Reshaping an antibody interface against bacterial ribosomal protein bL21

The target was the bacterial large ribosomal subunit protein bL21: MYAIVETGGMQFKVFPRHIIRVPKLDVEEGKRINLEKVLLLQDGKKTLIGSPEVKGAKVIAEVLSHGKEGKVVVFKMKKRKNYRRKRGHRQSYTDLLIKEVLGPKKT

The starting binder was an antibody Fv: VH: QVQLVESGPEMRKPGESLKISCKTSGYNFDDFWIAWVRQLPGKGLQWMGIIYAREDFIRYHPSVQGHVTMSTDSSLTTAYLQWSSLKASDTGIYYCARDGDDDSDHDGFGSWGQGTLVTVSS VL: DIQLTQSPDSLAVSLGERATINCKSSQSLLNSDSGKNDLAWYQHKSGQPPKLLFFWGSKRASGVSDRFSGSGSGTDFTLTIDNLQAEDVALYYCQHVFVLPYNFGQGTKLEIK

The two are predicted to dock like this:
């Protein structure tokens, strides 16, 4: 079973026991969260496709850690000028352990 | 038939290094977590940490962080536990375990190695 | 970190009688959305590796006698062994698998009275 979730304006394919790195969430390490923006859910037999979300589906995760991605310094030298792509901004991230992928409950 | 076979008993002196192994078979090594669990003399079971080769992820229990190192070799389907400098207080039985069981996908430990006795004395 | 406290630390029970072991968690282990409790029970006999008895609090693992039962939810869990047999002499542990680290309880020693 897997799902496609949206968080931080990005989409992620998630499976139980997997770790995904998402844009930083304001949640303490060691806490559980729900990812409720489920765009697609595959249960091995059928695919549920959201319009735009699969209502009632959710993904339960544990917040493992937070951090910032390392700077990427790419030197591009041009004939007449020293063009250097030095950027001081780093993307903050959260590592999530996917615990459960839950489909909609039947009534 | 899921199997976890640990390396044999070890005797060492304090300050010596040691690496013990947990050879797995009967399942896809990268799909499951391997935990290390120890029992020191007169104590209960202690979860030491867990490793997941697929994501190159390790988490140690705070009580052993910095004292042991966990690693895997997916080509050999083997997990390792090692010490750079053993202490007499490391004497005990060390188990590897895989999460889940054959019937369901849960986070409990359904498959275990036979245990490795580690004895550290002068 | 979540701590588990078992009670009693040891007990002696006559053959054929009922043994009851309790486990209390410092935090709820219930996933309210799924209804599953992230608690497992293990039997550890001398000279053998631990054996999984229950997961999700009350779900029996494969090959476990129906004389054993797991119950409870949230913070309070119980392992019950009916019609106690000599082969049930062991140490018994609860373990949570809610959030890392996955700590065990301190263990309960079960003996024949």
């Amino acid at each position: 079973m897997y799902a496609i979730v949206e968080t931080g304006g990005m989409q992620f394919k998630v499976f139980p026991r997997h770790i995904i790195r998402v844009p930083k969430l304001d949640v303490e390490e060691g806490k559980r969260i729900n990812l409720e923006k489920v765009l697609l859910l595959q249960d091995g037999k059928k695919t549920l496709i959201g319009s735009p979300e699969v209502k009632g589906a959710k993904v339960i995760a544990e917040v493992l850690s937070h951090g910032k991605e390392g700077k990427v310094v790419v030197f591009k030298m041009k004939k007449r000028k020293n063009y250097r792509r030095k950027r001081g901004h780093r993307q903050s991230y959260t590592d999530l352990l996917i615990k459960e992928v839950l489909g909609p409950k039947k009534t | 038939q899921v199997q976890l076979v640990e390396s044999g008993p070890e005797m060492r002196k304090p300050g010596e290094s040691l690496k013990i192994s947990c050879k797995t078979s009967g399942y896809n090594f990268d799909d499951f977590w391997i935990a290390w669990v120890r029992q020191l003399p007169g104590k209960g079971l202690q979860w030491m940490g867990i490793i997941y080769a697929r994501e190159d992820f390790i988490r140690y229990h705070p009580s052993v962080q910095g004292h042991v190192t966990m690693s895997t070799d997916s080509s050999l389907t083997t997990a390792y536990l090692q010490w750079s400098s053993l202490k007499a207080s490391d004497t005990g039985i060390y188990y590897c375990a895989r999460d889940g069981d054959d019937d369901s996908d849960h986070d409990g430990f359904g498959s275990w190695g036979q245990g490795t006795l580690v004895t550290v004395s002068s | 970190d979540i701590q588990l406290t078992q009670s009693p630390d040891s007990l002696a029970v006559s053959l054929g009688e009922r043994a009851t072991i309790n486990c209390k968690s410092s935090q709820s282990l219930l996933n309210s959305d799924s209804g599953k409790n992230d608690l497992a029970w293990y039997q550890h006999k001398s000279g053998q590796p631990p054996k999984l008895l229950f997961f999700w609090g009350s779900k029996r693992a494969s090959g476990v006698s129906d004389r054993f039962s797991g119950s409870g939810s949230g913070t309070d869990f119980t392992l019950t062994i009916d019609n106690l047999q000599a082969e049930d002499v062991a140490l018994y542990y609860c373990q949570h698998v809610f959030v890392l680290p996955y700590n065990f309880g301190q263990g309960t020693k079960l003996e024949i009275k």

The site lay mostly on the target's strands. The heavy chain faced Arg17, His18 and a hydrophobic patch of Ile19, Leu64 and Leu97, while the light chain met a charged surface including Arg32, Lys58, Glu62, Lys99 and Glu100. Binder residues are marked heavy or light, and unmarked residues belong to the target. Numbering runs sequentially along each chain, not by an antibody scheme. All structures and binding changes were computed predictions, not observations.

Round 1 made the replacement heavy D107E, in CDR-H3, and gave a better predicted binder than the start. Aspartate had formed a salt bridge with Lys99. Glutamate, one methylene longer, kept it and also packed against Arg17, so extra reach probably helped. Nearby, heavy Asp99 lost its salt bridge to Arg17, heavy Asp101 gained a backbone hydrogen bond to that residue, and heavy Asp105 settled against Pro16. This design became the incumbent, the best so far and the basis for further replacements.

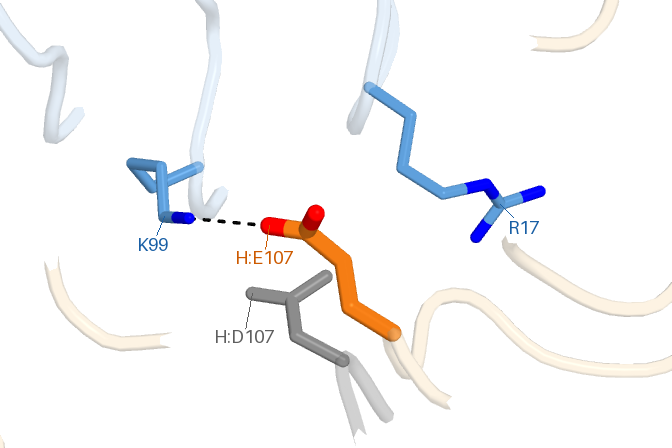
Heavy D107E is shown with Arg17 and Lys99, with the old side chain gray, the new one orange and target residues blue. Each close-up shows one of several predicted models, with close polar atoms joined by dashes; some don't hold up in repeat predictions, and the text doesn't count them.

Round 2 tried heavy W33F, in CDR-H1, and the result was a far poorer predicted binder. In the incumbent, the tryptophan lay against Ile19 and Leu97 and hydrogen-bonded to the backbone of Arg17. Phenylalanine is smaller and lacks the indole NH, which may have mattered here, but the variant could not be placed reliably on the target.

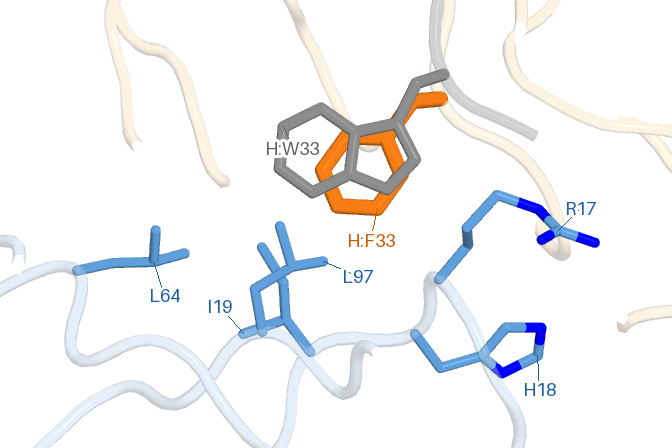
Heavy W33F is shown with Arg17, His18, Ile19, Leu64 and Leu97.

Round 3 combined heavy W33Y with heavy E107D and produced a much poorer predicted binder. Tyrosine can donate a hydrogen bond, though with a different geometry from tryptophan, and aspartate undid the extension that had reached Arg17. With no dependable pose and two simultaneous changes, the cause remained open.

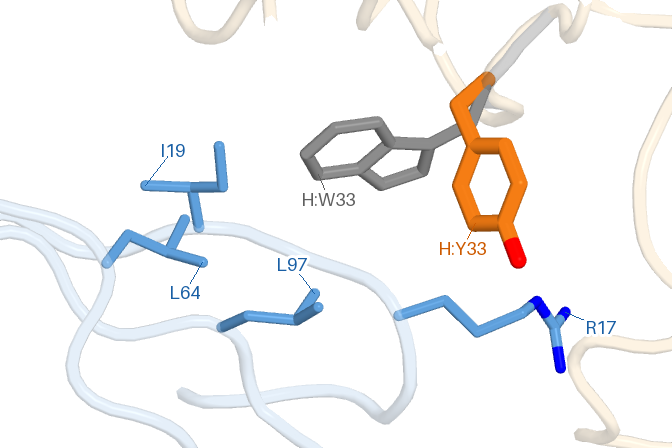
Heavy W33Y, laid onto the earlier design's pose, is shown with Arg17, Ile19, Leu64 and Leu97.

In round 4, light V97D, in CDR-L3, made a far poorer predicted binder. Both residues bonded to Lys99 through their backbone, so the new carboxylate brought no salt bridge. Meanwhile heavy Ser104 and heavy Glu107 lost contacts with Arg17, and heavy Asp105 left Pro16. A charge in place of the hydrophobic valine may have disturbed the neighboring CDR-H3.

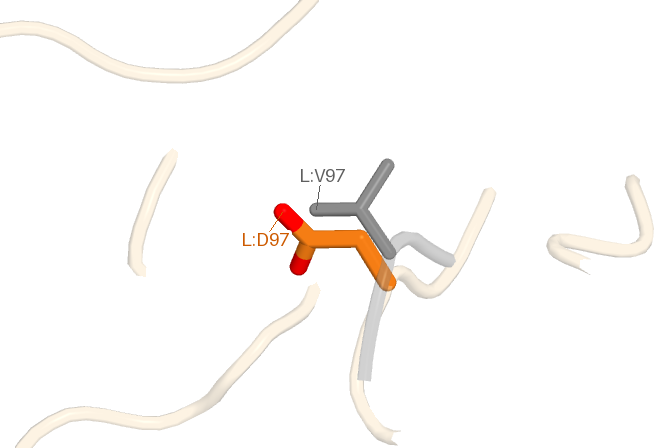
Light V97D is shown, with no target residue near enough to draw.

Round 5 paired heavy Y52F, in CDR-H2, with light V97T, yielding a poorer predicted binder. The tyrosine had touched His18 and Ile19, whereas phenylalanine touched only His18. Threonine preserved the backbone bond to Lys99 but put a hydroxyl where valine had a methyl. Either the reduced packing or the added polarity could have been responsible.

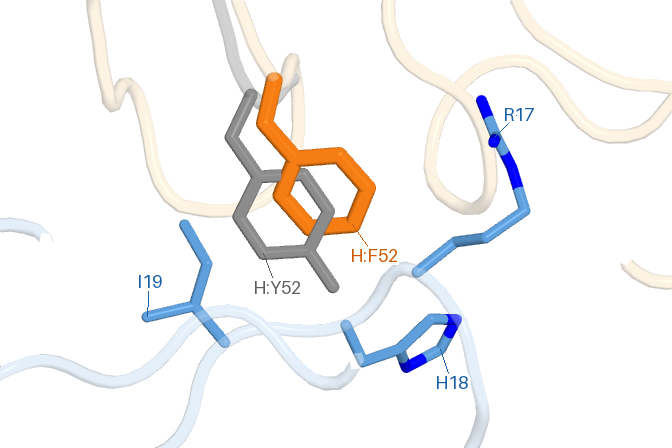
Heavy Y52F is shown with Arg17, His18 and Ile19.

Heavy S104G, in round 6, gave a poorer predicted binder. This CDR-H3 serine had made a backbone hydrogen bond to Arg17, while glycine only grazed Pro16 and Arg17. Heavy Trp33 gained packing against Arg17, but heavy Asp105 lost its contact with Pro16. Glycine retains the backbone groups needed for the bond, so its flexibility may have loosened the loop.

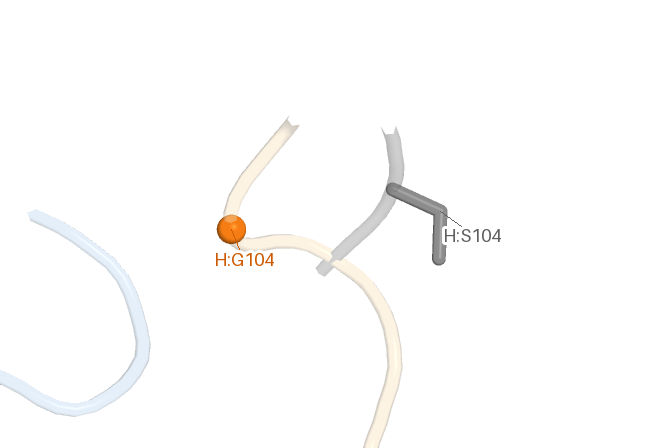
Heavy S104G is shown with the old binder laid onto the new pose and no target residue near enough to draw.

Round 7 introduced light S34H and light F98V, and the pair made a much poorer predicted binder. The serine, in CDR-L1, had hydrogen-bonded to Glu100 and rested against Leu102. The phenylalanine, in CDR-L3, had packed against Arg32, with backbone bonds to Arg32 and Lys99. Histidine might have crowded its site and valine covered less of the arginine, but no trustworthy pose emerged to check either idea.

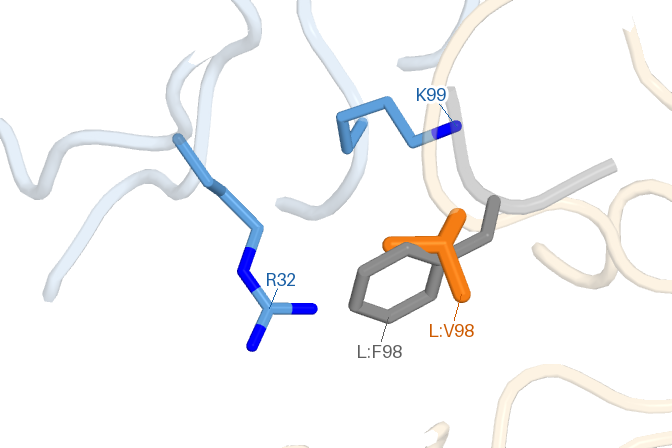
Light F98V is shown with Arg32 and Lys99.

Round 8 brought light N31S and light F98W, giving a better predicted binder. The contacts did not explain the gain: serine, in CDR-L1, bonded to Glu100 as asparagine had, and tryptophan kept phenylalanine's interactions with Arg32 and Lys99. A broader, electron-rich ring generally suits an arginine neighbor, but neither replacement was tested alone. Both passed into the new incumbent.

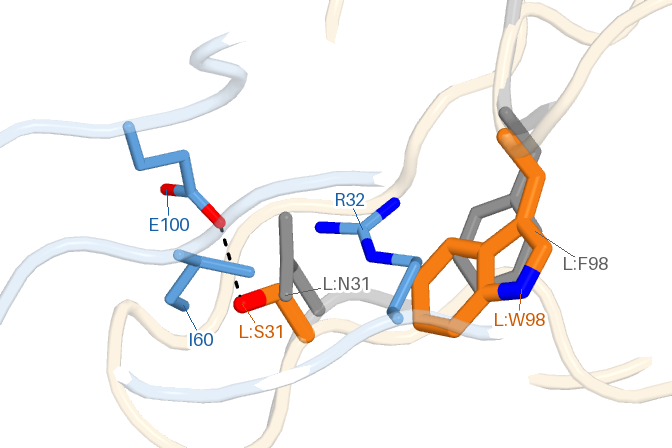
Light F98W and light N31S are shown with Arg32, Ile60 and Glu100.

Round 9 applied heavy W33F to this incumbent and gave a far poorer predicted binder. Phenylalanine still lay against Ile19 and Leu97, but the hydrogen bond to the Arg17 backbone was gone. In this background, hydrophobic contact alone apparently could not stand in for the indole.

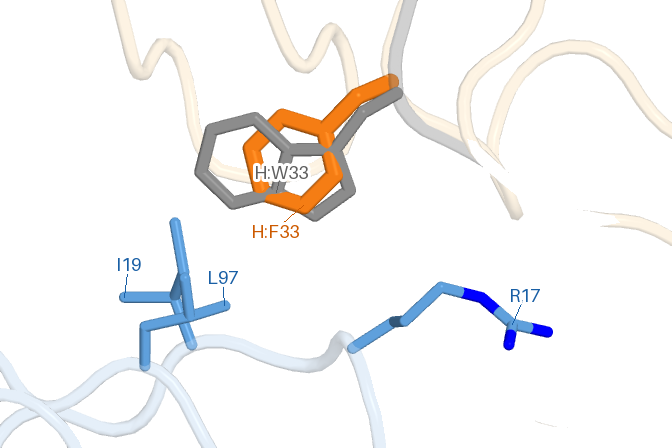
Heavy W33F is shown with Arg17, Ile19 and Leu97.

In round 10, heavy E55L, in CDR-H2, led to a poorer predicted binder. Glutamate and leucine both packed against Ile19, so the contacts offered no explanation. Simply making this position hydrophobic was not enough.

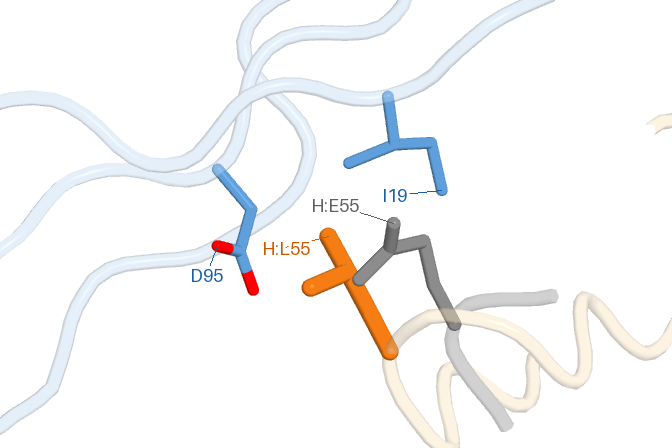
Heavy E55L is shown with Ile19 and Asp95.

Round 11 joined heavy Y52S with heavy E55F, and a better predicted binder resulted. Serine made no lasting target contact, while phenylalanine covered both His18 and Ile19, as the tyrosine had. In effect the aromatic ring moved along CDR-H2, perhaps into room freed by the smaller serine. The pair was carried into the incumbent, even though heavy Asp101, heavy Ser104 and heavy Glu107 all lost contacts with Arg17.

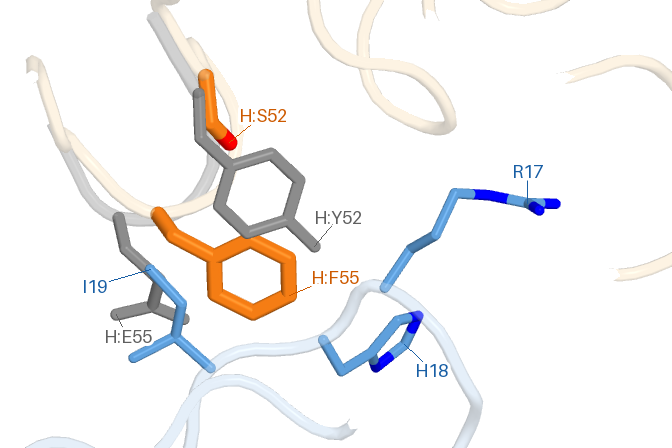
Heavy E55F and heavy Y52S are shown with Arg17, His18 and Ile19.

Light D38S, in round 12, left predicted binding about unchanged. The CDR-L1 aspartate's salt bridge with Arg32 became a hydrogen bond from serine, suggesting that a neutral polar partner could serve here. The incumbent kept its aspartate.

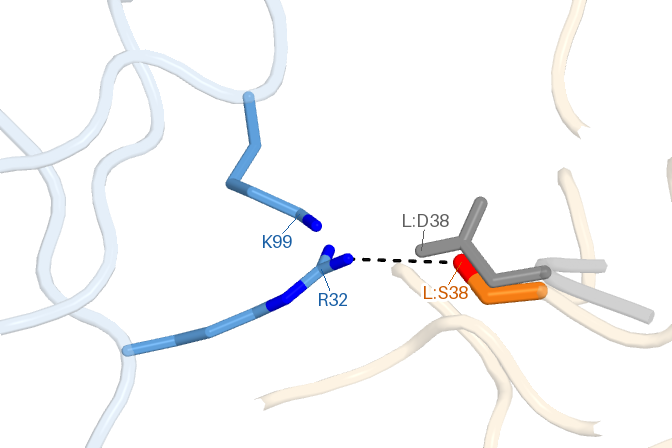
Light D38S is shown with Arg32 and Lys99.

Round 13 tested heavy R54D with light S34W, which made a far poorer predicted binder. The CDR-H2 arginine had only brushed His18, whereas the serine had engaged Glu100 and Leu102. Tryptophan may have been too bulky, as suspected for histidine in round 7, but the pose was uncertain and the charge reversal could also have contributed.

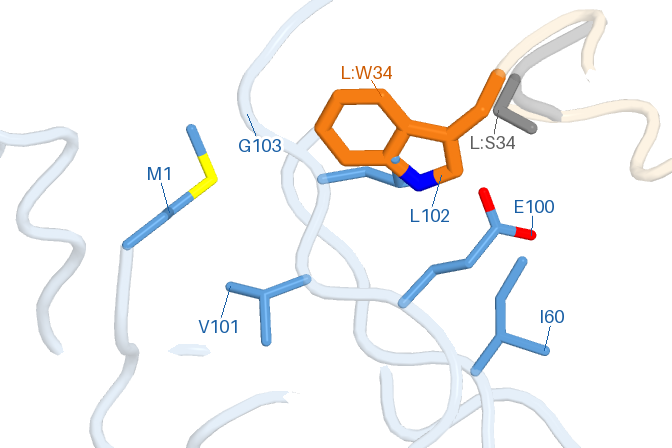
Light S34W, laid onto the earlier design's pose, is shown with target residues including Ile60, Glu100 and Leu102.

Round 14 coupled heavy W33F with light K36R and gave a comparable predicted binder. Phenylalanine retained Ile19 but lost Leu97 and the bond to the Arg17 backbone. In CDR-L1, arginine formed a salt bridge with Glu100, which the incumbent's lysine scarcely reached, and heavy Ser104 regained its backbone bond to Arg17. These gains may have offset the missing indole, although CDR-H2 had also changed since round 9. Neither replacement was kept.

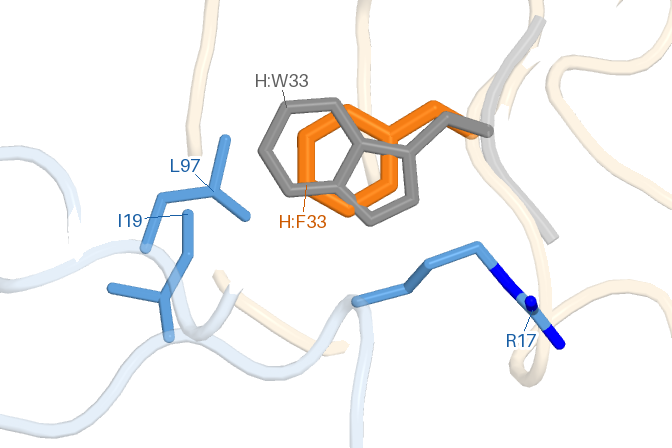
Heavy W33F is shown beside Arg17, Ile19 and Leu97.

In round 15, heavy D105L and light W98D produced a much poorer predicted binder. The CDR-H3 position traded contact with Pro16 for Arg17 and Leu97, while the new light-chain aspartate replaced ring packing against Arg32 with a salt bridge. New backbone bonds to Arg17 and Lys99 appeared, but heavy Glu107 lost its salt bridge to Lys99, and light Ser31 and light Ser34 lost their bonds to Glu100. The added contacts were apparently worth less than those given up.

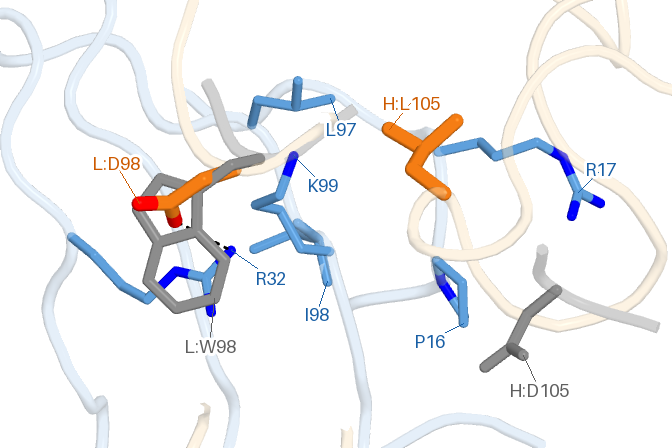
Light W98D and heavy D105L are shown with Pro16, Arg17, Arg32, Leu97, Ile98 and Lys99.

The best design overall was the incumbent from round 11, a far better predicted binder than the start, with a confidently modelled interface. It carried heavy Y52S, E55F and D107E, and light N31S and F98W: VH: QVQLVESGPEMRKPGESLKISCKTSGYNFDDFWIAWVRQLPGKGLQWMGIISARFDFIRYHPSVQGHVTMSTDSSLTTAYLQWSSLKASDTGIYYCARDGDDDSDHEGFGSWGQGTLVTVSS VL: DIQLTQSPDSLAVSLGERATINCKSSQSLLSSDSGKNDLAWYQHKSGQPPKLLFFWGSKRASGVSDRFSGSGSGTDFTLTIDNLQAEDVALYYCQHVWVLPYNFGQGTKLEIK

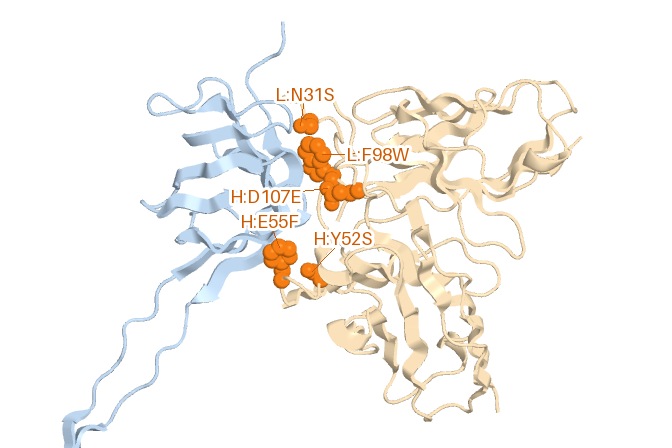
The final complex is shown with the target pale blue, the binder pale orange and the side chains that differ from the start as orange spheres.

On the heavy chain, the predictions favored aromatic cover for the patch around Ile19: heavy Trp33, which also bonded to the Arg17 backbone, and heavy Phe55 paired with a small heavy Ser52, alongside the unchanged heavy Phe57. They preferred glutamate to aspartate at heavy position 107, opposite Lys99. On the light chain, they favored light Trp98 against Arg32 together with the small, polar light Ser31 and light Ser34 at Glu100, and accepted aspartate or serine at light position 38.

The predictions disfavored a smaller ring at heavy position 33 on its own, leucine at heavy 55, glycine at heavy 104 and aspartate at light 97. Bulky residues at light 34 and nonaromatic ones at light 98 also looked worth avoiding, though that evidence came only from paired replacements.